The target is a bacterial HigB family toxin of a type II toxin-antitoxin system.

Target sequence: MRIITQKRIKQAIEEHPQWQLGLQLWLEIFKQKDINFESYQQIKQIWEDASGWNVDRIPTRKVTDAAFKGDFDIYIFDIHKNDCRIVTRIQAATNKIFIPKVYSHAEYDKWWKTKVKP

Starting binder sequence: QRRLSVEELLEKAEAALAKPVSPEVAKRAKRAFRRARRRSKGVDEAEELRREANALEDRIFAGEVSPEEAAEDSRLIFLLRLKVFYLTYFGNQ

Structure prediction before any mutation:
Amino acid sequence: MRIITQKRIKQAIEEHPQWQLGLQLWLEIFKQKDINFESYQQIKQIWEDASGWNVDRIPTRKVTDAAFKGDFDIYIFDIHKNDCRIVTRIQAATNKIFIPKVYSHAEYDKWWKTKVKP
Amino acid sequence: QRRLSVEELLEKAEAALAKPVSPEVAKRAKRAFRRARRRSKGVDEAEELRREANALEDRIFAGEVSPEEAAEDSRLIFLLRLKVFYLTYFGNQ
């Protein structure tokens, strides 16, 4: 898939060196041009089969954060179990994966409680 | 049909990490790959590797290893999981 952009991941590695291996595994997998987005189940299977870490999907309508406006569902990839999360948006028509945020566990819990509707 | 050699996998890992894989980690990975192939007879190799990676990770999270062991084991886990990806995604070609 086309990753927009890897800079967000590299910044997260600089700030949190302990996440390097998990974040780099994610980059190696999803940078593959032969991966075409087909469904949540496909993306979940690819990531969980390789890493053993979870993927959640959140409909955009549940998210009140202005930084996440758009027509794309949000896909949340667990890194190192629950230590880190890559929060993404996937544009299926262009096979692009956008990375608005990379959160620690504490940052993600706060974001979920304050920006995601029940 | 597209199977990566151990050398190709190590090259991909070194490029991804911008760092050489230590000889010790490379040896452990090679042994793990041979072990998984023997146990699976080539059918469930990815599942054997996934199970080994998960067991290593569980020991790290349980605090059962030193920081130095955890650093080495984490690199091995990366190699095992990268191989699992190539086996499962490209193994049907």

All structures and outcomes described here are computed predictions, not experimental measurements.

## Trial 1: Phe78Ile/Arg81Ser/Val84Trp

All three edits fall in binder helix 4. Phe78 rests on target Leu21, Gln24 and Leu25, while Val84 grazes target Asp49 and Ala50. Arg81 lies against target Leu25, Ala50, Ser51 and Trp53 and hydrogen-bonds to the Ser51 backbone. The variant is predicted to bind far worse than the starting design, which remains the parent sequence. No reliable complex emerges, possibly because two well-connected side chains shrink at once.

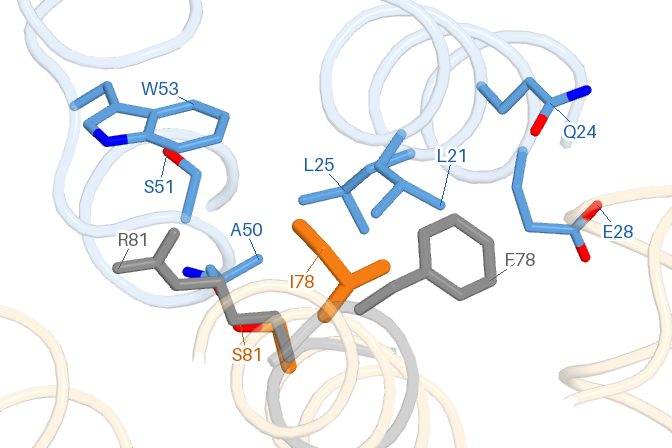
Arg81Ser and Phe78Ile near target Leu21, Leu25, Ser51 and Trp53, with old side chains gray, new ones orange and target residues blue. These views use one predicted model apiece and draw its polar contacts as dashes; some don't hold up in repeat predictions, and the text doesn't count them.

## Trial 2: Leu17Val/Phe85Asp

Leu17, in binder helix 1, touches target Leu21 and Gln24; Phe85, in helix 4, covers target Ile29, Gln32, Ile35 and Ile46. Predicted binding is far worse, and the binder cannot be placed with confidence. Burying a carboxylate among three isoleucines is a likely cost, although the shorter valine may contribute.

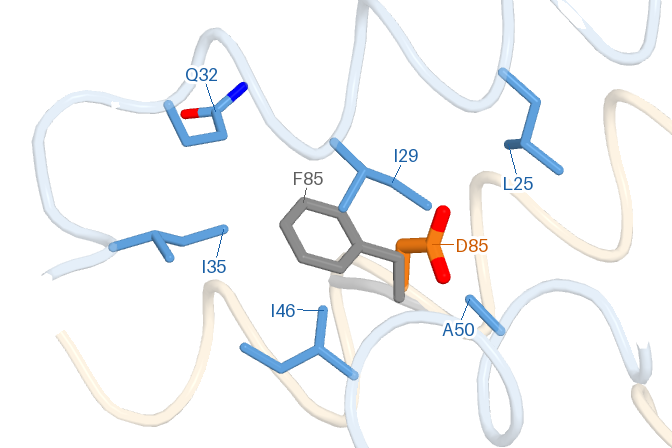
Phe85Asp overlaid on the parent pose, beside target Ile29, Gln32, Ile35 and Ile46.

## Trial 3: Glu68Arg/Phe90Met

Binder Glu68, in helix 4, has no stable target contact, and Phe90, in the following loop, leans on target Asp34. This pair is predicted to bind better and enters the parent sequence. Met90 settles against target Gln32 and Ile35, and among other shifts binder Tyr89 gains a hydrogen bond to target Asp49. Flexible methionine may fit this edge better than a rigid ring, but its effect cannot be separated from that of Arg68, which makes no lasting contact.

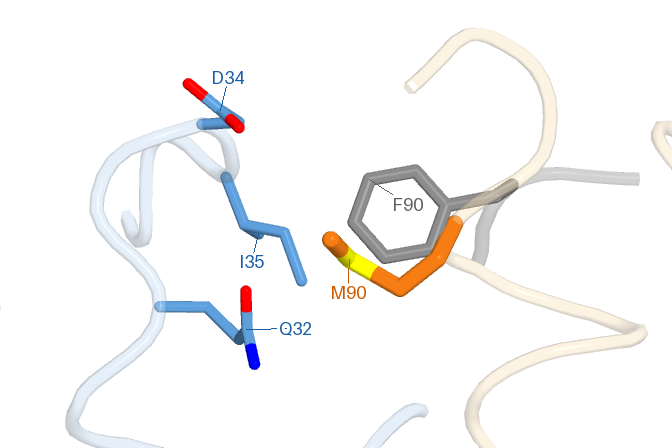
Phe90Met with target Gln32, Asp34 and Ile35.

## Trial 4: Phe61Arg/Gly91Ala

In binder helix 3, Phe61 lies against target His80, Lys81 and Asp83, whereas loop residue Gly91 has no regular partner. The edited binder is predicted to bind worse. Arg61 nevertheless retains target Lys81, hydrogen-bonds to the His80 backbone and forms a salt bridge with Asp83. These contacts do not explain the decline. Alanine may disturb the loop, since nearby Tyr89 loses its bond to target Asp49 and Met90 leaves target Ile35.

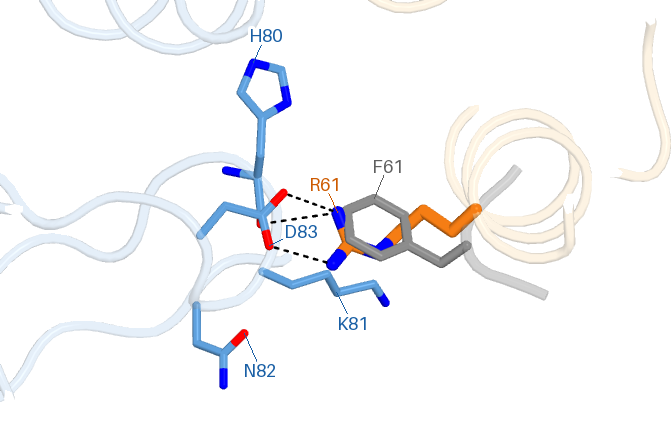
Phe61Arg beside target His80, Lys81 and Asp83.

## Trial 5: Phe61Ser/Tyr89Val

Binder Phe61 is edited again, now with Tyr89 of helix 4, which touches target Ile46 and hydrogen-bonds to Asp49. The prediction is for worse binding. Ser61 scarcely reaches target Lys81, and Val89 meets target Ile35 and Ile46 but offers Asp49 no hydroxyl. Lost aromatic surface at either site, or the missing bond, could be responsible.

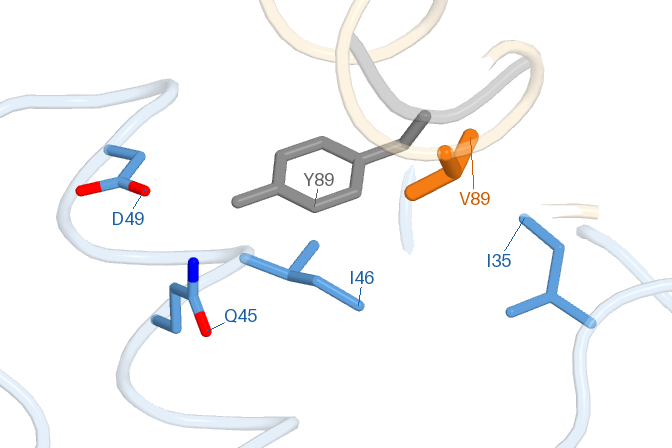
Tyr89Val among target Ile35, Ile46 and Asp49.

## Trial 6: Glu57Leu/Arg75Lys/Arg81Ile

Glu57, in binder helix 3, hydrogen-bonds to target Trp53 and touches Lys81. In helix 4, Arg75 brushes target Leu21, and Arg81 bonds to the target's Ser51 backbone. The combination is predicted to bind far worse and yields no dependable pose. Leucine and isoleucine side chains cannot form hydrogen bonds, which suggests that nonpolar surface alone is insufficient around target Trp53.

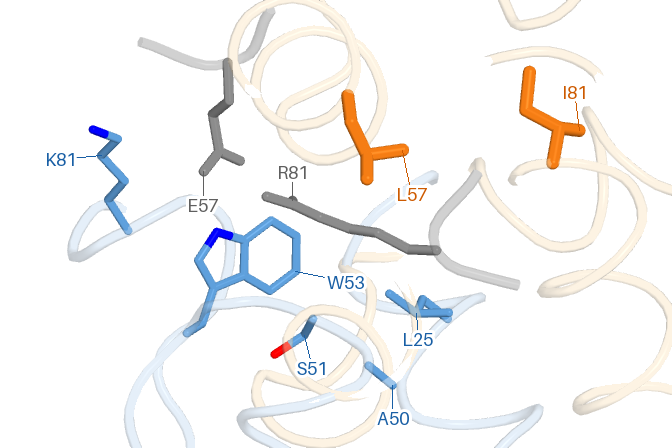
Arg81Ile and Glu57Leu superimposed on the parent pose, with target Leu25, Ser51, Trp53 and Lys81.

## Trial 7: Ser74Leu/Phe78His

These helix 4 positions both face target Leu21: Ser74 only skims it, while Phe78 also covers target Gln24 and Leu25. Binding is predicted to be worse. Leu74 remains marginal, and His78 keeps the ring's neighbours while adding a hydrogen bond to the Leu21 backbone. That bond may not repay the cost of stripping water from a polar ring between leucines.

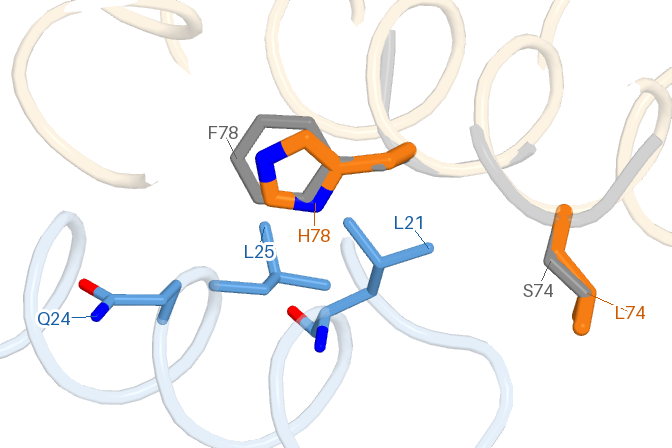
Phe78His and Ser74Leu facing target Leu21, Gln24 and Leu25.

## Trial 8: Leu17Arg/Ser74Gln/Phe85Leu

Binder Leu17 and Ser74, both near target Leu21, change together with Phe85 on the target's isoleucine patch. The resulting design is predicted to bind worse. Arg17 makes a backbone hydrogen bond with target Gln24 but leaves Leu21, and Gln74 stays peripheral. Leu85 reaches only target Glu28 and Ile29, while binder Tyr86 loses its bond to target Gln32. Reduced hydrophobic coverage is a plausible cause.

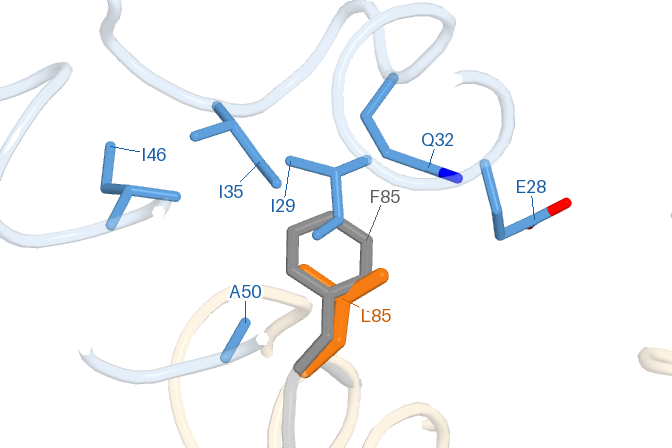
Phe85Leu with target Glu28, Ile29, Gln32, Ile35 and Ile46.

## Trial 9: Phe61Gln/Phe85Thr

Polar residues replace two binder rings, Phe61 on the target's His80 loop and Phe85 on the isoleucine patch. Relative to the parent sequence, the variant is predicted to bind worse. Gln61 retains only target Lys81, and Thr85 only target Ile29. Threonine is probably too short to span the patch, though both edits shed contacts.

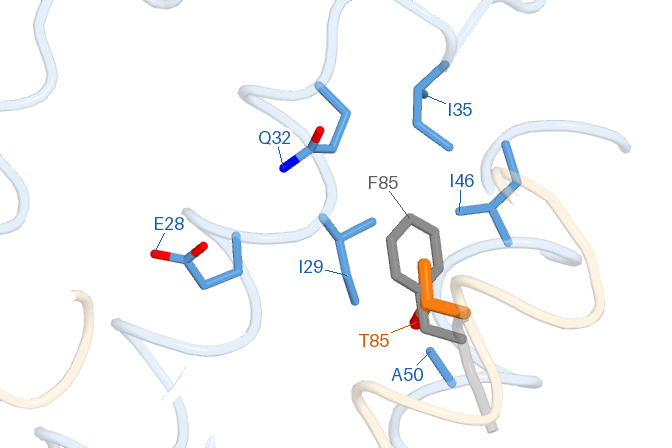
Phe85Thr near target Ile29, Gln32, Ile35 and Ile46.

## Trial 10: Phe61Ile/Phe85Asp

The same binder rings, facing the target's His80 loop and isoleucine patch, now become isoleucine and aspartate. This version is predicted to bind far worse, with no trustworthy arrangement of the chains. Both variants carrying Asp85 behave this way, which points to a poorly tolerated charge, although neither tests it alone.

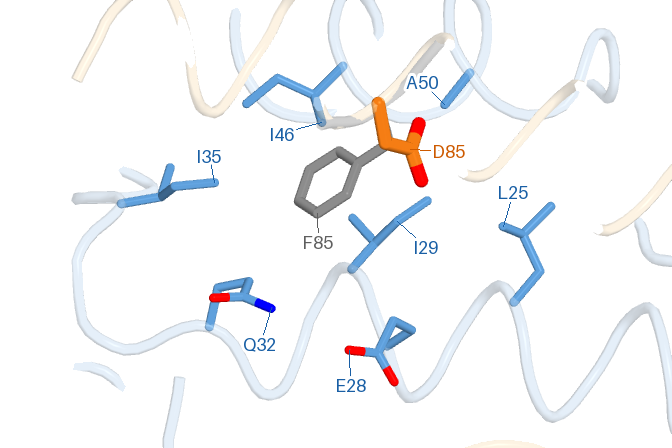
Phe85Asp placed on the parent pose, among target Ile29, Ile35 and Ile46.

## Trial 11: Leu17Phe/Phe85Leu

Binder Leu17, on target Leu21 and Gln24, exchanges residue types with Phe85, on the isoleucine patch. Worse binding is predicted. Phe17 touches only target Leu21, and Leu85 meets target Ile29 and Ala50. As in trial 8, binder Tyr86 loses its bond to target Gln32, so position 85 seems to need the shape of phenylalanine as well as its hydrophobicity.

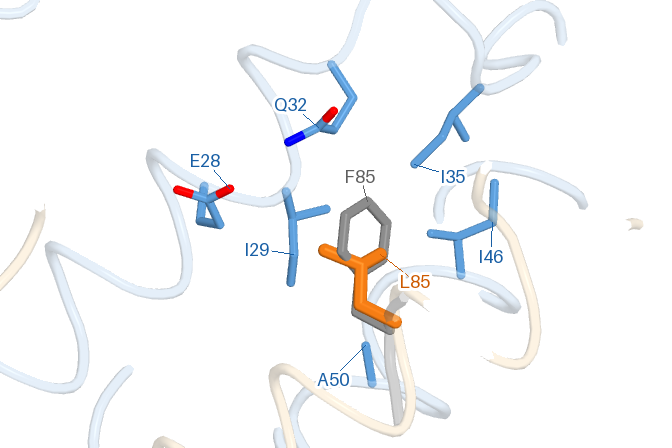
Phe85Leu beside target Ile29, Gln32, Ile46 and Ala50.

## Trial 12: Phe78His/Arg81Tyr/Phe85Ile

The edits run along one face of binder helix 4, where Phe78 meets target Leu21 and Leu25, Arg81 meets target Ser51 and Trp53, and Phe85 covers the isoleucines. The variant is predicted to bind far worse. Its placement is too uncertain to assign contacts, but altering successive turns probably spoils the fit of the whole helix.

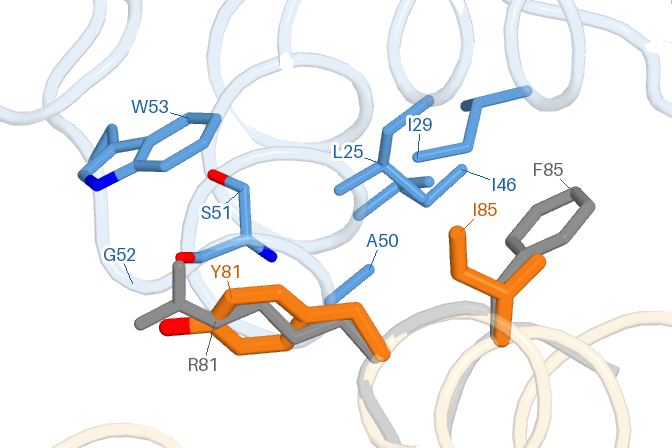
Arg81Tyr and Phe85Ile overlaid on the parent pose, with target Leu25, Ile29, Ile46 and Trp53.

## Trial 13: Arg68Glu/Tyr86Phe/Met90Phe

Binder Tyr86, in helix 4, hydrogen-bonds to target Glu28 and Gln32; Met90 touches target Gln32 and Ile35, and Arg68 has no steady partner. Predicted binding becomes far worse. Phe86 touches target Gln32 without bonding, Phe90 hardly reaches target Asp34, and Glu68 remains unengaged. Because two edits simply undo trial 3, this is the starting design with Tyr86Phe alone. The drop exceeds that earlier gain, suggesting that the hydroxyl matters.

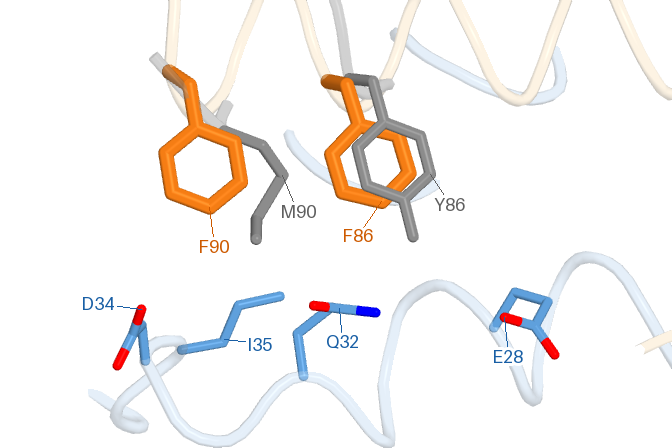
Met90Phe and Tyr86Phe with target Glu28, Gln32, Asp34 and Ile35.

## Trial 14: Glu24Ser/Phe61Arg/Lys83Tyr

Binder Glu24 (helix 2) and Lys83 (helix 4) lack stable target contacts, while Phe61 rests on target His80, Lys81 and Asp83. The variant is predicted to bind better, and all three edits are carried forward. Arg61 again bonds to the target's His80 backbone and pairs with Asp83, while binder Glu57 replaces Asp58 in a salt bridge to target Lys81. Neither Ser24 nor Tyr83 engages the target. Arginine appears chemically suited to this loop, but given trial 4, the gain can be assigned only to the combination.

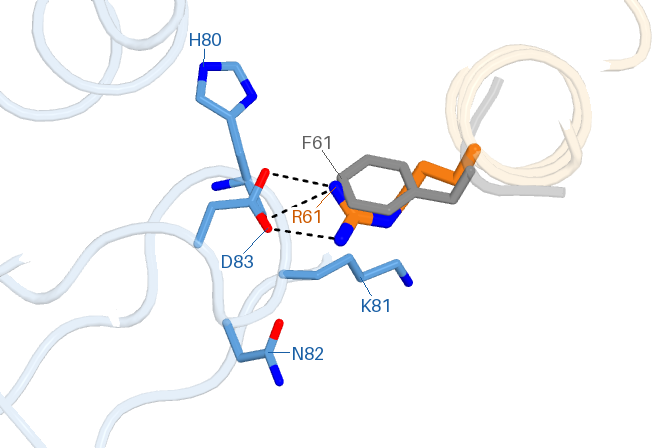
Phe61Arg alongside target His80, Lys81, Asn82 and Asp83.

## Trial 15: Arg50Lys/Arg81Trp

Arg50, in binder helix 3, touches target Asp49, and Arg81 sits among target Leu25, Ala50, Ser51 and Trp53. The pair is predicted to bind far worse than the new parent sequence, even though Lys50 gains a salt bridge to target Asp49. Trp81 lacks the bond to the target's Ser51 backbone, and both it and binder Glu57 lose target Trp53. The bulky indole probably disrupts this polar arrangement.

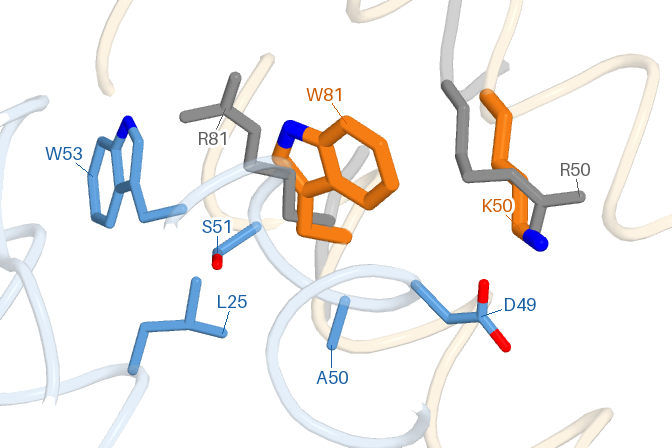
Arg81Trp and Arg50Lys near target Leu25, Asp49, Ser51 and Trp53.

## Trial 16: Arg81Trp/Phe85Trp/Met90Asp

Tryptophans replace binder Arg81, at target Ser51 and Trp53, and Phe85, on the isoleucine patch; aspartate replaces Met90, beside target Gln32 and Ile35. The design is predicted to bind far worse. Trp85 keeps the patch and adds target Ala50, but Asp90 disengages. Trp81 shifts toward target Leu21 and His80, and the hydrogen bonds to target Ser51 and Trp53 vanish again. Larger rings apparently cannot offset these losses.

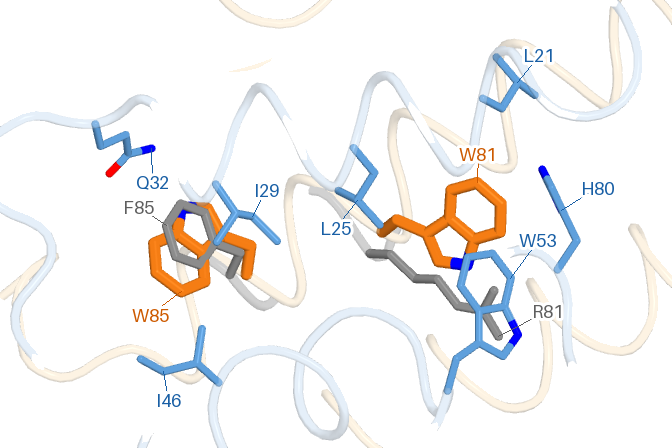
Arg81Trp and Phe85Trp with target Leu21, Leu25, Ile29, Ile46, Trp53 and His80.

## Trial 17: Lys41Gly/Glu69Arg

Neither Lys41, in a binder loop, nor Glu69, in helix 4, touches the target consistently. Better binding is predicted, and both edits join the parent sequence. The new residues also stay off the target, so contacts do not explain the gain. Glycine might ease a turn, or the altered charge might help.

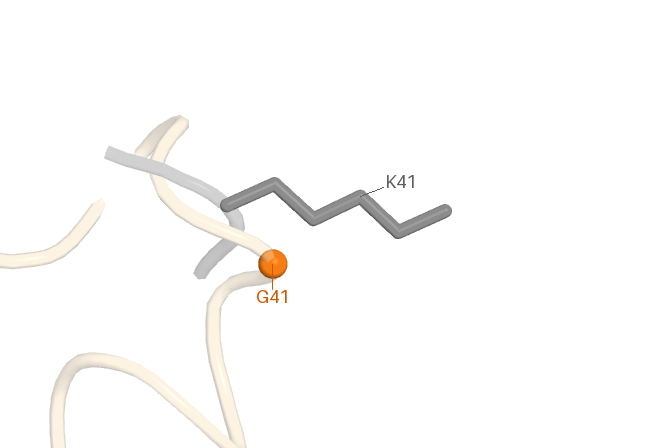
Lys41Gly, with no target residue near enough to be drawn.

## Trial 18: Ile77Leu/Tyr86Leu/Tyr89His

In binder helix 4, Ile77 has no persistent target contact, Tyr86 hydrogen-bonds to target Gln32, and Tyr89 bonds to target Asp49 while touching Ile46. The variant is predicted to bind worse and is not retained. Leu77 and Leu86 make no steady contact, and His89 keeps only target Ile46. The loss of both tyrosine hydrogen bonds is a likely reason.

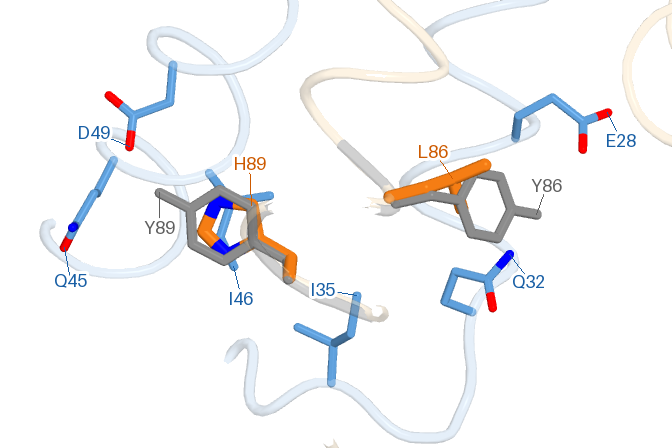
Tyr89His and Tyr86Leu near target Gln32, Ile46 and Asp49.

## The final design and the target's preferences

The best design comes from trial 17. It carries Glu24Ser/Lys41Gly/Phe61Arg/Glu68Arg/Glu69Arg/Lys83Tyr/Phe90Met and is predicted to bind far better than the start, with a confidently modelled interface.

Final binder sequence: QRRLSVEELLEKAEAALAKPVSPSVAKRAKRAFRRARRRSGGVDEAEELRREANALEDRIRAGEVSPRRAAEDSRLIFLLRLYVFYLTYMGNQ

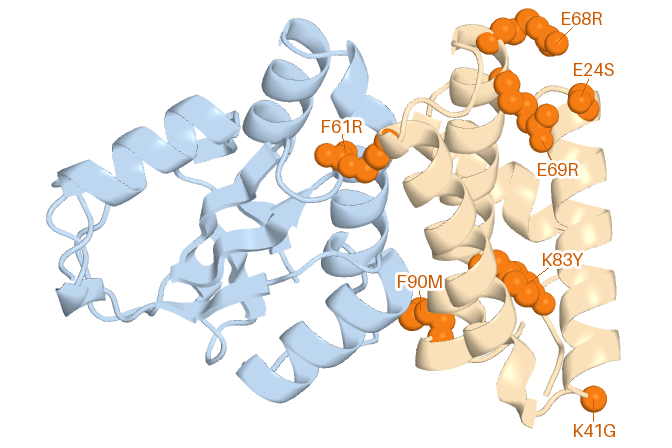
The final complex, with the target pale blue, the binder pale orange and side chains that differ from the start as orange spheres.

The predictions favor an interface carried by binder helix 4, although individual preferences are inferred from grouped edits. Phenylalanine suits position 78, against target Leu21 and Leu25, and position 85, across target Ile29, Ile35 and Ile46. Between them, Arg81 combines a long packing surface with a hydrogen bond to the target's Ser51 backbone. Tyrosines at 86 and 89 offer hydroxyls to target Gln32 and Asp49, and flexible Met90 covers target Gln32 and Ile35. On the flanks, binder Ala16 and Leu17 meet the target around Gln24, Glu57 engages target Trp53 and Lys81, and Arg61, with its accompanying edits, complements target Asp83.

The predictions disfavor small, aliphatic or charged residues at binder position 85, a polar ring at 78, loss of the tyrosine hydroxyls, and every replacement tried for Arg81.